A methionine in a surface loop marks the site on this target, a ubiquitin-like protein from Pseudomonas. An asparagine and several charged residues lie close by, and a short helix carrying two leucines follows. The binder is a nanobody, numbered sequentially along its chain rather than by an antibody convention. All structures and outcomes described here are computed, not measured.

Target sequence: MTNINSDSGKINIRVMDQLRSTMQFEIKKTTILKKLMSAYCERSGAAIESLEFRLDGQPINKMDTPELLDMEDGDVIEVYQKNTLYS

Starting nanobody: QVQLQESGGGLVQAGGSLRLSCAASGNPLSNYIVGWYRQAPGKEREFVAGIRGTRTSYADSVKGRFTISRDNAKNTVYLQMNSLKPEDTAVYYCAAYLYGTTTNYWGQGTQVTVSS

Predicted complex (target, then binder):
Amino acid sequence: MTNINSDSGKINIRVMDQLRSTMQFEIKKTTILKKLMSAYCERSGAAIESLEFRLDGQPINKMDTPELLDMEDGDVIEVYQKNTLYS
Amino acid sequence: QVQLQESGGGLVQAGGSLRLSCAASGNPLSNYIVGWYRQAPGKEREFVAGIRGTRTSYADSVKGRFTISRDNAKNTVYLQMNSLKPEDTAVYYCAAYLYGTTTNYWGQGTQVTVSS
Repeated sequence: MTNINSDSGKINIRVMDQLRSTMQFEIKKTTILKKLMSAYCERSGAAIESLEFRLDGQPINKMDTPELLDMEDGDVIEVYQKNTLYS
Repeated sequence: QVQLQESGGGLVQAGGSLRLSCAASGNPLSNYIVGWYRQAPGKEREFVAGIRGTRTSYADSVKGRFTISRDNAKNTVYLQMNSLKPEDTAVYYCAAYLYGTTTNYWGQGTQVTVSS
């Protein structure tokens, strides 16, 4: 038996960019997703304000938590470059 | 578009209770994710509790002591805070947003001060 369900309240989430490169994170279901976004940016070298994160095509609010979004272990967050309307 | 007004803060002794209210106007909160956040002086704003439909979520530091609830008829979300501790002292904010959007609507905040 290797099933470790997240009794600790943690889940594994993958963040995938538009080039299909992925990073995996383990976070508590009650963690504000801004923290995951910040961790992604630190490792990728990107500025958090230049990126938009989406779940199932819907923008993620920085104040969201996995629990409030009904996220499950193995869910994928997509990351995109944020458009600037005047550049 | 929704406007939020917090109320119910104040000074309370450690071990005491307070109930915060987040009353909304402009749109019904029923489809919004609503959260309570707090910020103590010199610290970052942190998540306290949130509600989406009937699903609730709590920061570890408040589980078992705080309860979030919603009254759709009054268009109001509550935070019942029991067994208050000095470390709960902060300005408490409610925020509301629709699932799948990045725009947040914030109240002005209400001060909670817990004396030892």

In the starting model, binder Y37, Y97 and W106 gather around target M63, while binder F47 and CDR2 cover target L68. CDR3 hydrogen-bonds to target N61 and D64. Below, residues belong to the binder unless marked as the target's.

## Trial 1: Positions 55 and 101

R55->K + T101->S makes two conservative exchanges. In CDR2, R55 lies against target L68 and forms a salt bridge with target D70; in CDR3, the T101 backbone hydrogen-bonds to target N61. The pair is predicted to strengthen binding and becomes the working design. Both polar interactions survive, and K55 rests on target E67 instead of L68. Neither mutation can be credited alone.

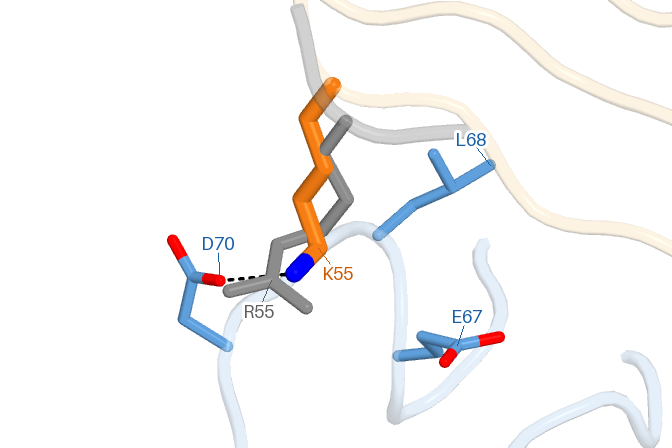
R55->K beside target E67, L68 and D70, with the old side chain gray, the new one orange and target residues blue. Throughout, dashed lines are the polar contacts of just the one model drawn; the text counts only contacts that most of the models share.

## Trial 2: Position 104

N104->E places an acid in CDR3 where the asparagine hydrogen-bonds to target N61. Predicted binding strengthens, and the mutation is kept. E104 preserves that bond and adds a salt bridge to target K62, the likely source of the gain.

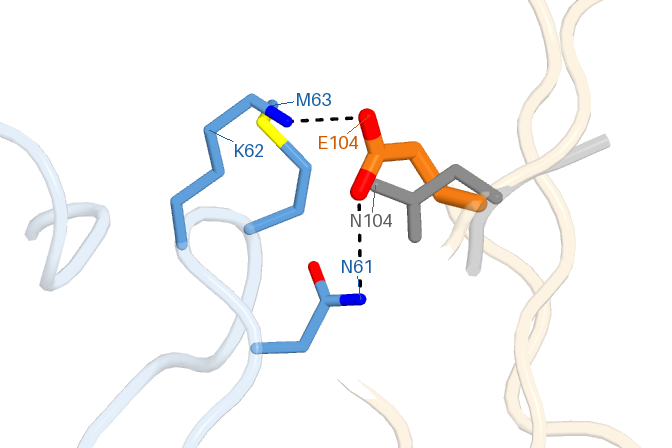
N104->E with target N61, K62 and M63.

## Trial 3: Positions 33 and 52

I33->M + R52->H alters CDR1 and CDR2. I33 only grazes target D64 and L68, whereas R52 lies on target L68, bonds to its backbone and, in the working design, pairs with target D70. The variant is predicted to weaken binding greatly. M33 fits more closely against its neighbors, but H52 holds no stable contact, probably lacking the reach and charge of arginine.

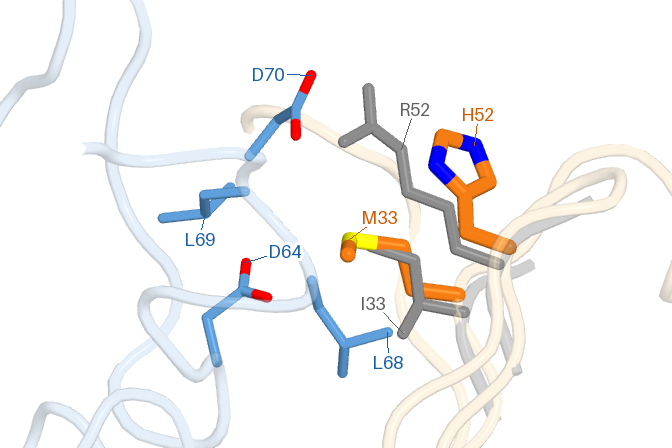
I33->M + R52->H near target D64, L68, L69 and D70.

## Trial 4: Positions 97 and 100

Y97->R + G100->N falls within CDR3. Y97 rests on target N61, M63 and D64 and hydrogen-bonds to the last, while G100 skims target Q58 and P59. Modelled binding weakens sharply. R97 forms a salt bridge with target D64 but leaves M63, and N100 adds nothing new. Lost packing, here and at framework Y37 and F47, may outweigh the new charge pair.

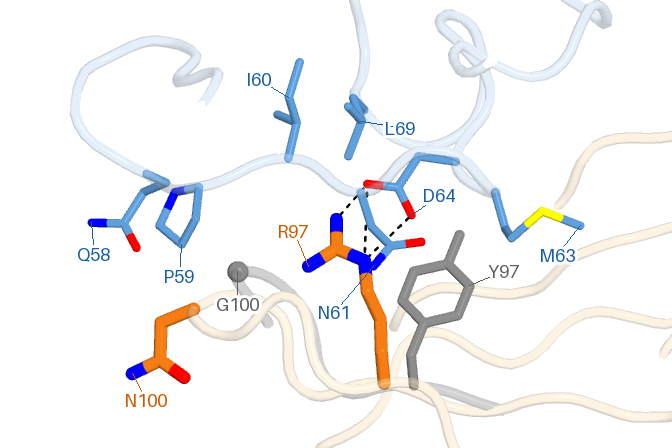
Y97->R + G100->N near target Q58, P59, N61, M63 and D64.

## Trial 5: Positions 57, 99 and 101

S57->K + Y99->G + S101->T changes three contacts. S57 in CDR2 bonds to target E67 and touches L68, Y99 leans on target L69, and the S101 backbone bonds to target N61. Binding is predicted to weaken severely, and the nanobody cannot be placed reliably. Since the starting design accommodates T101, the long lysine or the missing aromatic ring is the likelier cause.

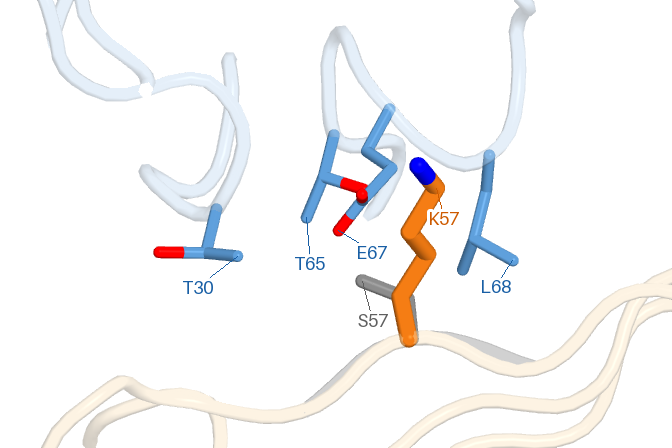
S57->K laid onto the earlier pose, with target T30, T65, E67 and L68.

## Trial 6: Position 97

Y97->K replaces only the tyrosine that spans target N61, M63 and D64. This is predicted to weaken binding drastically, leaving no dependable arrangement of the complex. Although target D64 is acidic, target K62 is also near, so a positive side chain may suit this spot poorly.

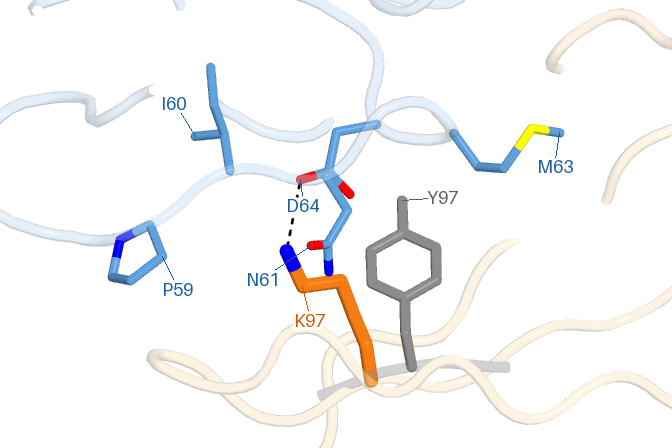
Y97->K with target P59, I60, N61, M63 and D64.

## Trial 7: Positions 33, 57 and 103

In I33->K + S57->E + T103->N, the serine is a hydrogen-bond partner of target E67. I33 brushes target D64 and L68, and T103 brushes target N61. Much weaker binding is predicted, with no clear docking geometry. Repulsion between E57 and target E67 is plausible, though not tested separately.

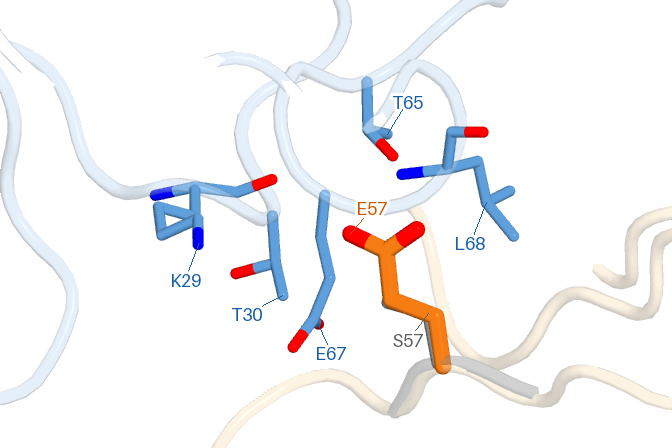
S57->E laid onto the earlier pose, near target K29, T30, T65, E67 and L68.

## Trial 8: Aromatic rings at 97 and 100

Y97->F + G100->Y removes the hydroxyl from the tyrosine bonded to target D64 and puts a ring on the glycine near target Q58 and P59. Together they are predicted to weaken binding greatly, and the binder's placement becomes uncertain. The lost hydrogen bond could matter, as could bulk at a position where the loop may need glycine's flexibility.

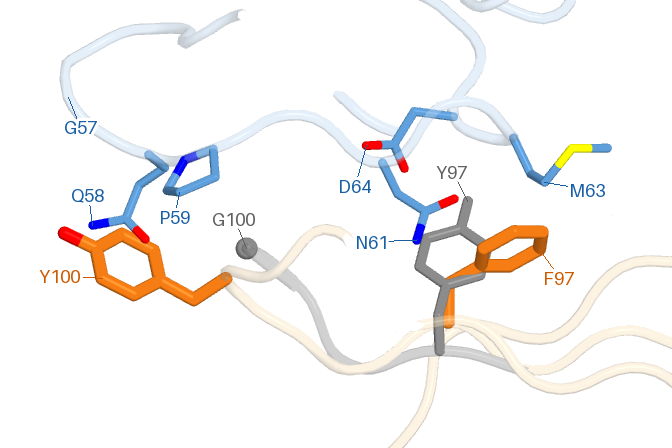
Y97->F + G100->Y laid onto the earlier pose, near target Q58, P59, N61, M63 and D64.

## Trial 9: Positions 52, 99 and 102

R52->T + Y99->L + T102->H replaces the arginine on target L68 and D70, the tyrosine on target L69, and a threonine in light contact with target P59, I60 and N61. Computed binding weakens markedly. H102 bonds to target E52 and lies against P59, but T52 and L99 scarcely reach the target's leucines. The new contacts apparently cannot make up for a looser hold on the helix.

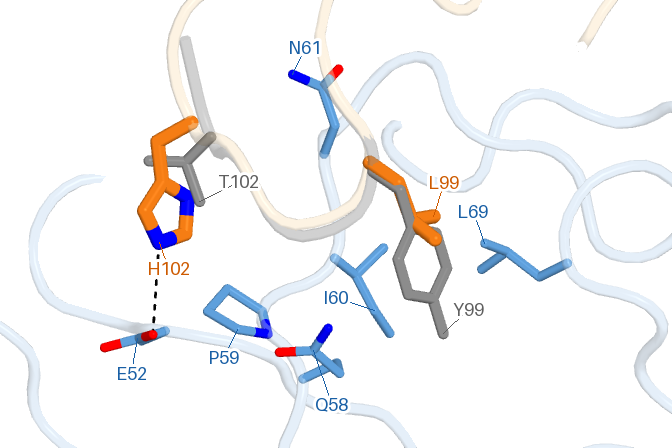
Y99->L + T102->H near target E52, P59, N61 and L69.

## Trial 10: Positions 33, 52 and 99

I33->L + R52->V + Y99->L puts aliphatic residues where I33 grazes target D64 and L68, R52 engages target L68 and D70, and Y99 meets target L69. The prediction is for far weaker binding, without a trustworthy pose. Valine cannot reproduce the polar bonds of arginine, which suggests that hydrophobicity alone is insufficient around these leucines.

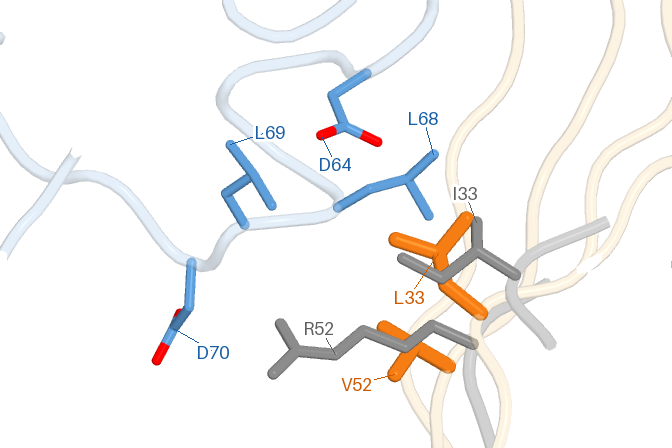
I33->L + R52->V laid onto the earlier pose, with target D64, L68, L69 and D70.

## Trial 11: Positions 97, 99 and 100

Y97->F + Y99->H + G100->P rewrites the CDR3 residues facing, respectively, the target's M63 loop, its L69, and its Q58 and P59. Binding is expected to weaken steeply. No reliable complex emerges to explain why, although proline restricts the backbone and phenylalanine lacks the hydroxyl to bond with target D64.

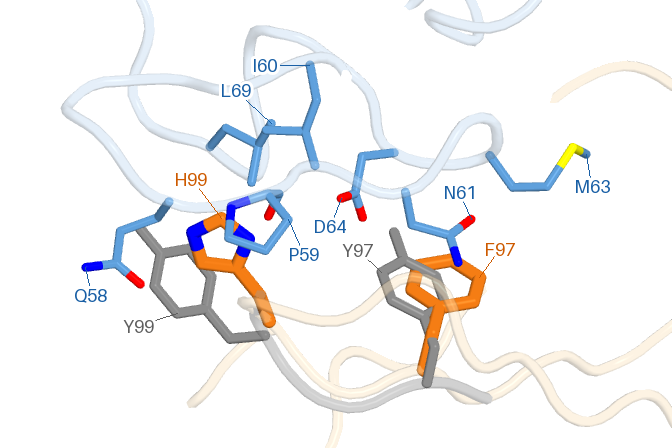
Y97->F + Y99->H near target N61, M63, D64 and L69.

## Trial 12: Positions 97 and 101

Y97->S + S101->E shrinks the tyrosine on target N61, M63 and D64 and adds charge where the backbone bonds to target N61. The combination is predicted to weaken binding. S97 bonds to target N61 and touches M63, and E101 keeps the backbone bond, but the nanobody shifts. R52 gains a salt bridge to target D64 while losing its bond to L68, and F47 leaves target T30 and L68. Serine may offer too little in return.

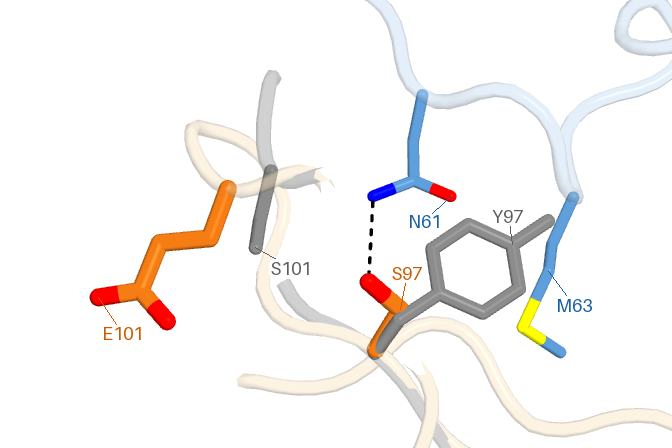
Y97->S + S101->E with target N61 and M63, the old binder laid onto the new pose.

## Trial 13: Position 102

T102->G removes a side chain that only skims target P59, I60 and N61. Predicted binding weakens greatly. G102 retains a faint contact with target N61, and so small a change in contacts does not explain the result. Threonine may help hold CDR3 in shape.

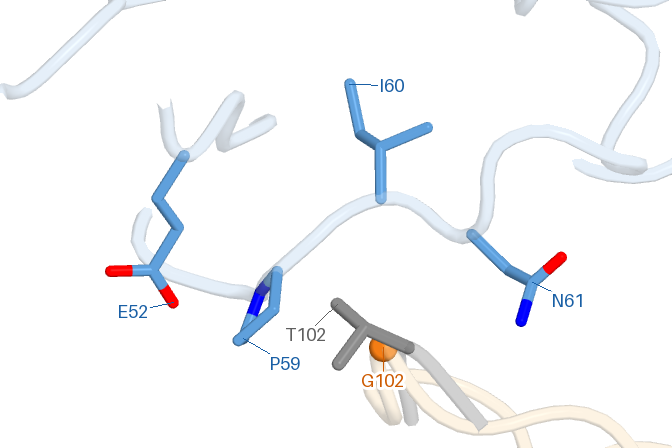
T102->G with target E52, P59, I60 and N61.

## Trial 14: Positions 100 and 101

G100->V + S101->L adds hydrophobic bulk where glycine grazes target Q58 and P59 and the serine backbone bonds to target N61. The pair is predicted to weaken binding severely, and no settled pose results. The larger side chains may disturb the turn that presents the backbone to the target.

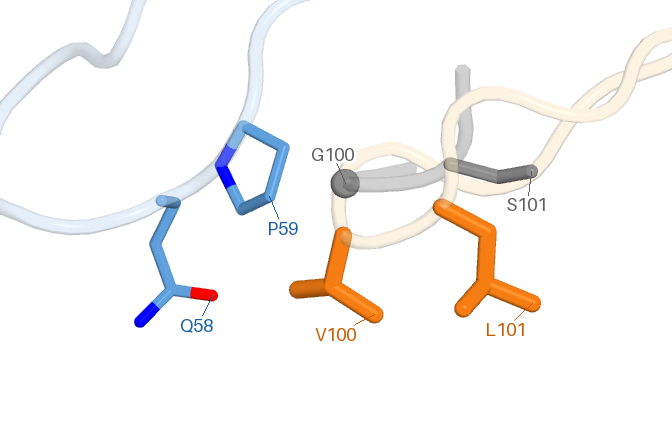
G100->V + S101->L beside target Q58 and P59.

## Trial 15: Positions 50 and 102

G50->S + T102->V alters two marginal contacts, one in CDR2 with target L68 and one with target P59, I60 and N61. Modelled binding weakens. Both new residues remain marginal, but their neighbors rearrange: I33 and K55 settle on target L68 as F47 leaves it. R52 loses its salt bridge to target D70 and K55 its bond to the target E67 backbone, so the cost may be indirect.

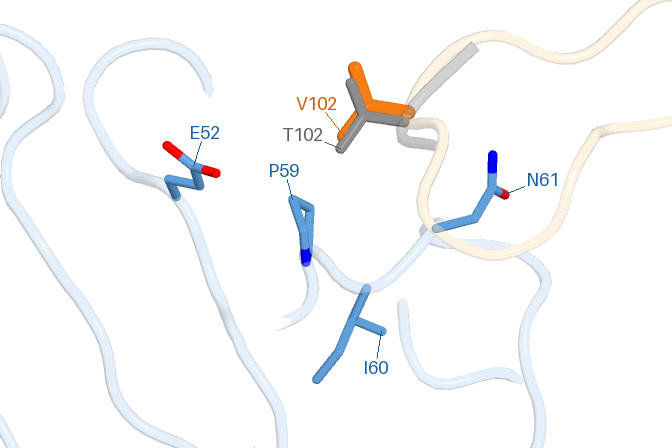
T102->V with target E52, P59, I60 and N61.

## Trial 16: Positions 50, 55 and 104

G50->W + K55->R + E104->N enlarges the glycine near target L68 and restores two starting residues. K55 engages target E67 and D70, and E104 engages target N61 and K62. A large weakening of binding is predicted, with the docking unresolved. The bridge to target K62 is forfeited, but both restored residues dock in the starting design, pointing to crowding by tryptophan.

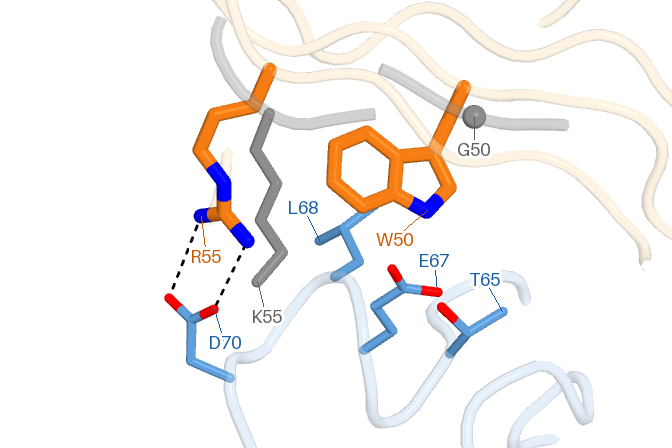
G50->W + K55->R with target T65, E67, L68 and D70.

## Trial 17: Positions 97, 101 and 103

Y97->K + S101->G + T103->Y changes three neighbors of target N61: Y97 lies against it and target M63 and D64, S101 bonds to it, and T103 brushes it. Binding is predicted to weaken sharply. In a shifted pose, K97 merely grazes target L68, and G101 and Y103 make no lasting contact. This fits the earlier result for lysine alone, though the other mutations may contribute.

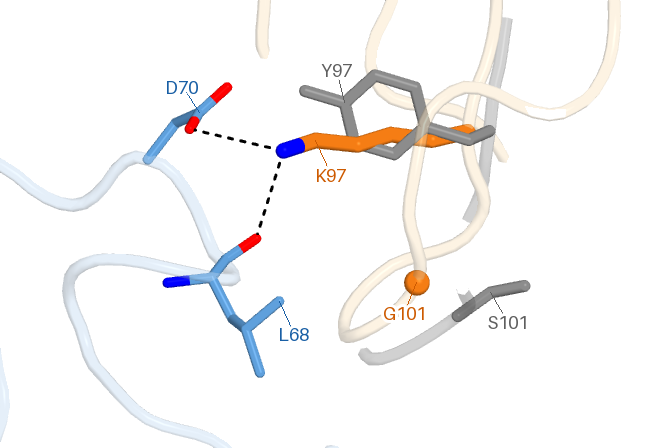
Y97->K + S101->G with target L68 and D70, the old binder laid onto the new pose.

## Trial 18: Positions 54, 97 and 103

T54->D + Y97->E + T103->A replaces a CDR2 threonine with no stable contact, the tyrosine on target N61, M63 and D64, and the threonine brushing target N61. The set is predicted to strengthen binding and enters the working design.

The nanobody shifts. E97 lies against target N61 and M63, hydrogen-bonds to the backbone of target K62 and M63, and forms a salt bridge with that lysine. I33 reaches target M63 and R52 pairs with target D64, while F47 releases target T30 and L68 and R52 loses its backbone bond. Serine at 97 accompanies a similar exchange of contacts, so the extra bonds of glutamate plausibly make the difference. D54 and A103 hold no steady contact, but their contribution cannot be excluded.

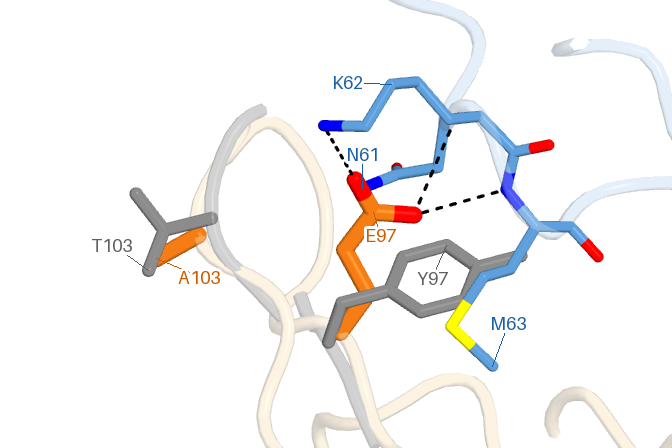
Y97->E + T103->A with target N61, K62 and M63, the old binder laid onto the new pose.

## Trial 19: Position 100

G100->S adds a small side chain to a glycine whose backbone now bonds to target N61. The mutation is predicted to weaken binding and is not kept. S100 retains the bond and gains contact with target P59, so the contacts do not explain the loss. The loop may favor a conformation that glycine adopts more easily.

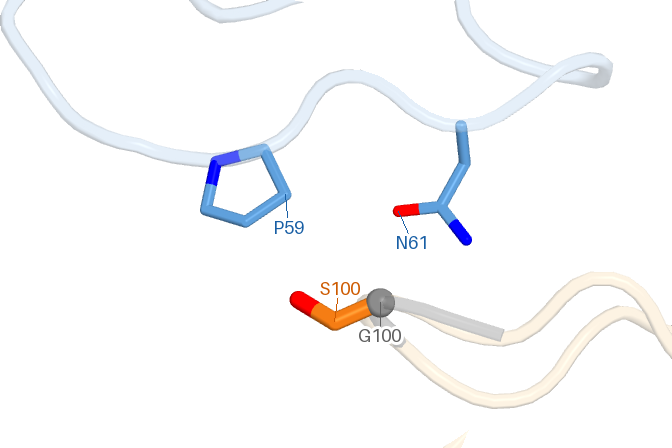
G100->S with target P59 and N61.

## What the target wants from a binder

The best design comes from trial 18 and carries T54->D + R55->K + Y97->E + T101->S + T103->A + N104->E. It is predicted to bind far more strongly than the starting nanobody, with moderate confidence in the modelled interface.

Final nanobody: QVQLQESGGGLVQAGGSLRLSCAASGNPLSNYIVGWYRQAPGKEREFVAGIRGDKTSYADSVKGRFTISRDNAKNTVYLQMNSLKPEDTAVYYCAAELYGSTAEYWGQGTQVTVSS

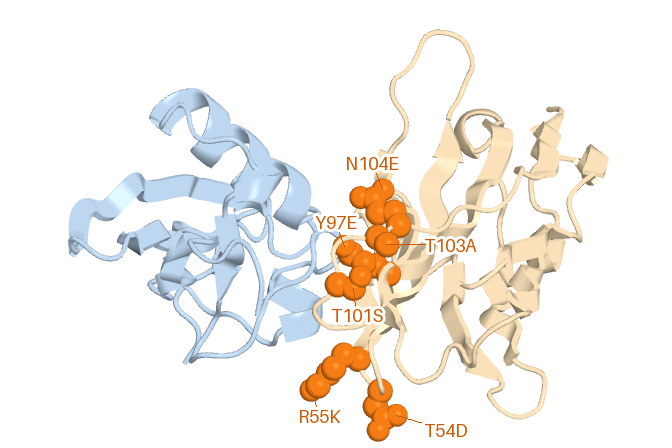
The final complex, with the target pale blue, the binder pale orange and side chains that differ from the start as orange spheres.

The predictions favor acidic side chains facing the target's lysines: E97 and E104 share target K62, E104 also reaches target K34, and framework D60 pairs with target K28. The acidic part of the site suits long, basic CDR2 residues, with R52 on target D64 and K55 on target D70, both also covering target L68. A small hydroxyl at 57 bonds to target T65 and E67. Nonpolar packing completes the interface, with I33, Y37 and A95 around target M63, and Y37 and F47 on target I32.

CDR3 also holds target N61 and K62 through its backbone at 98, 100, 101 and 102, and the predictions favor keeping glycine at 100 and threonine at 102. They disfavor a positive charge at 97. On the less direct evidence of combined mutations, they also disfavor shortening R52, replacing Y99, and enlarging G50 or S57.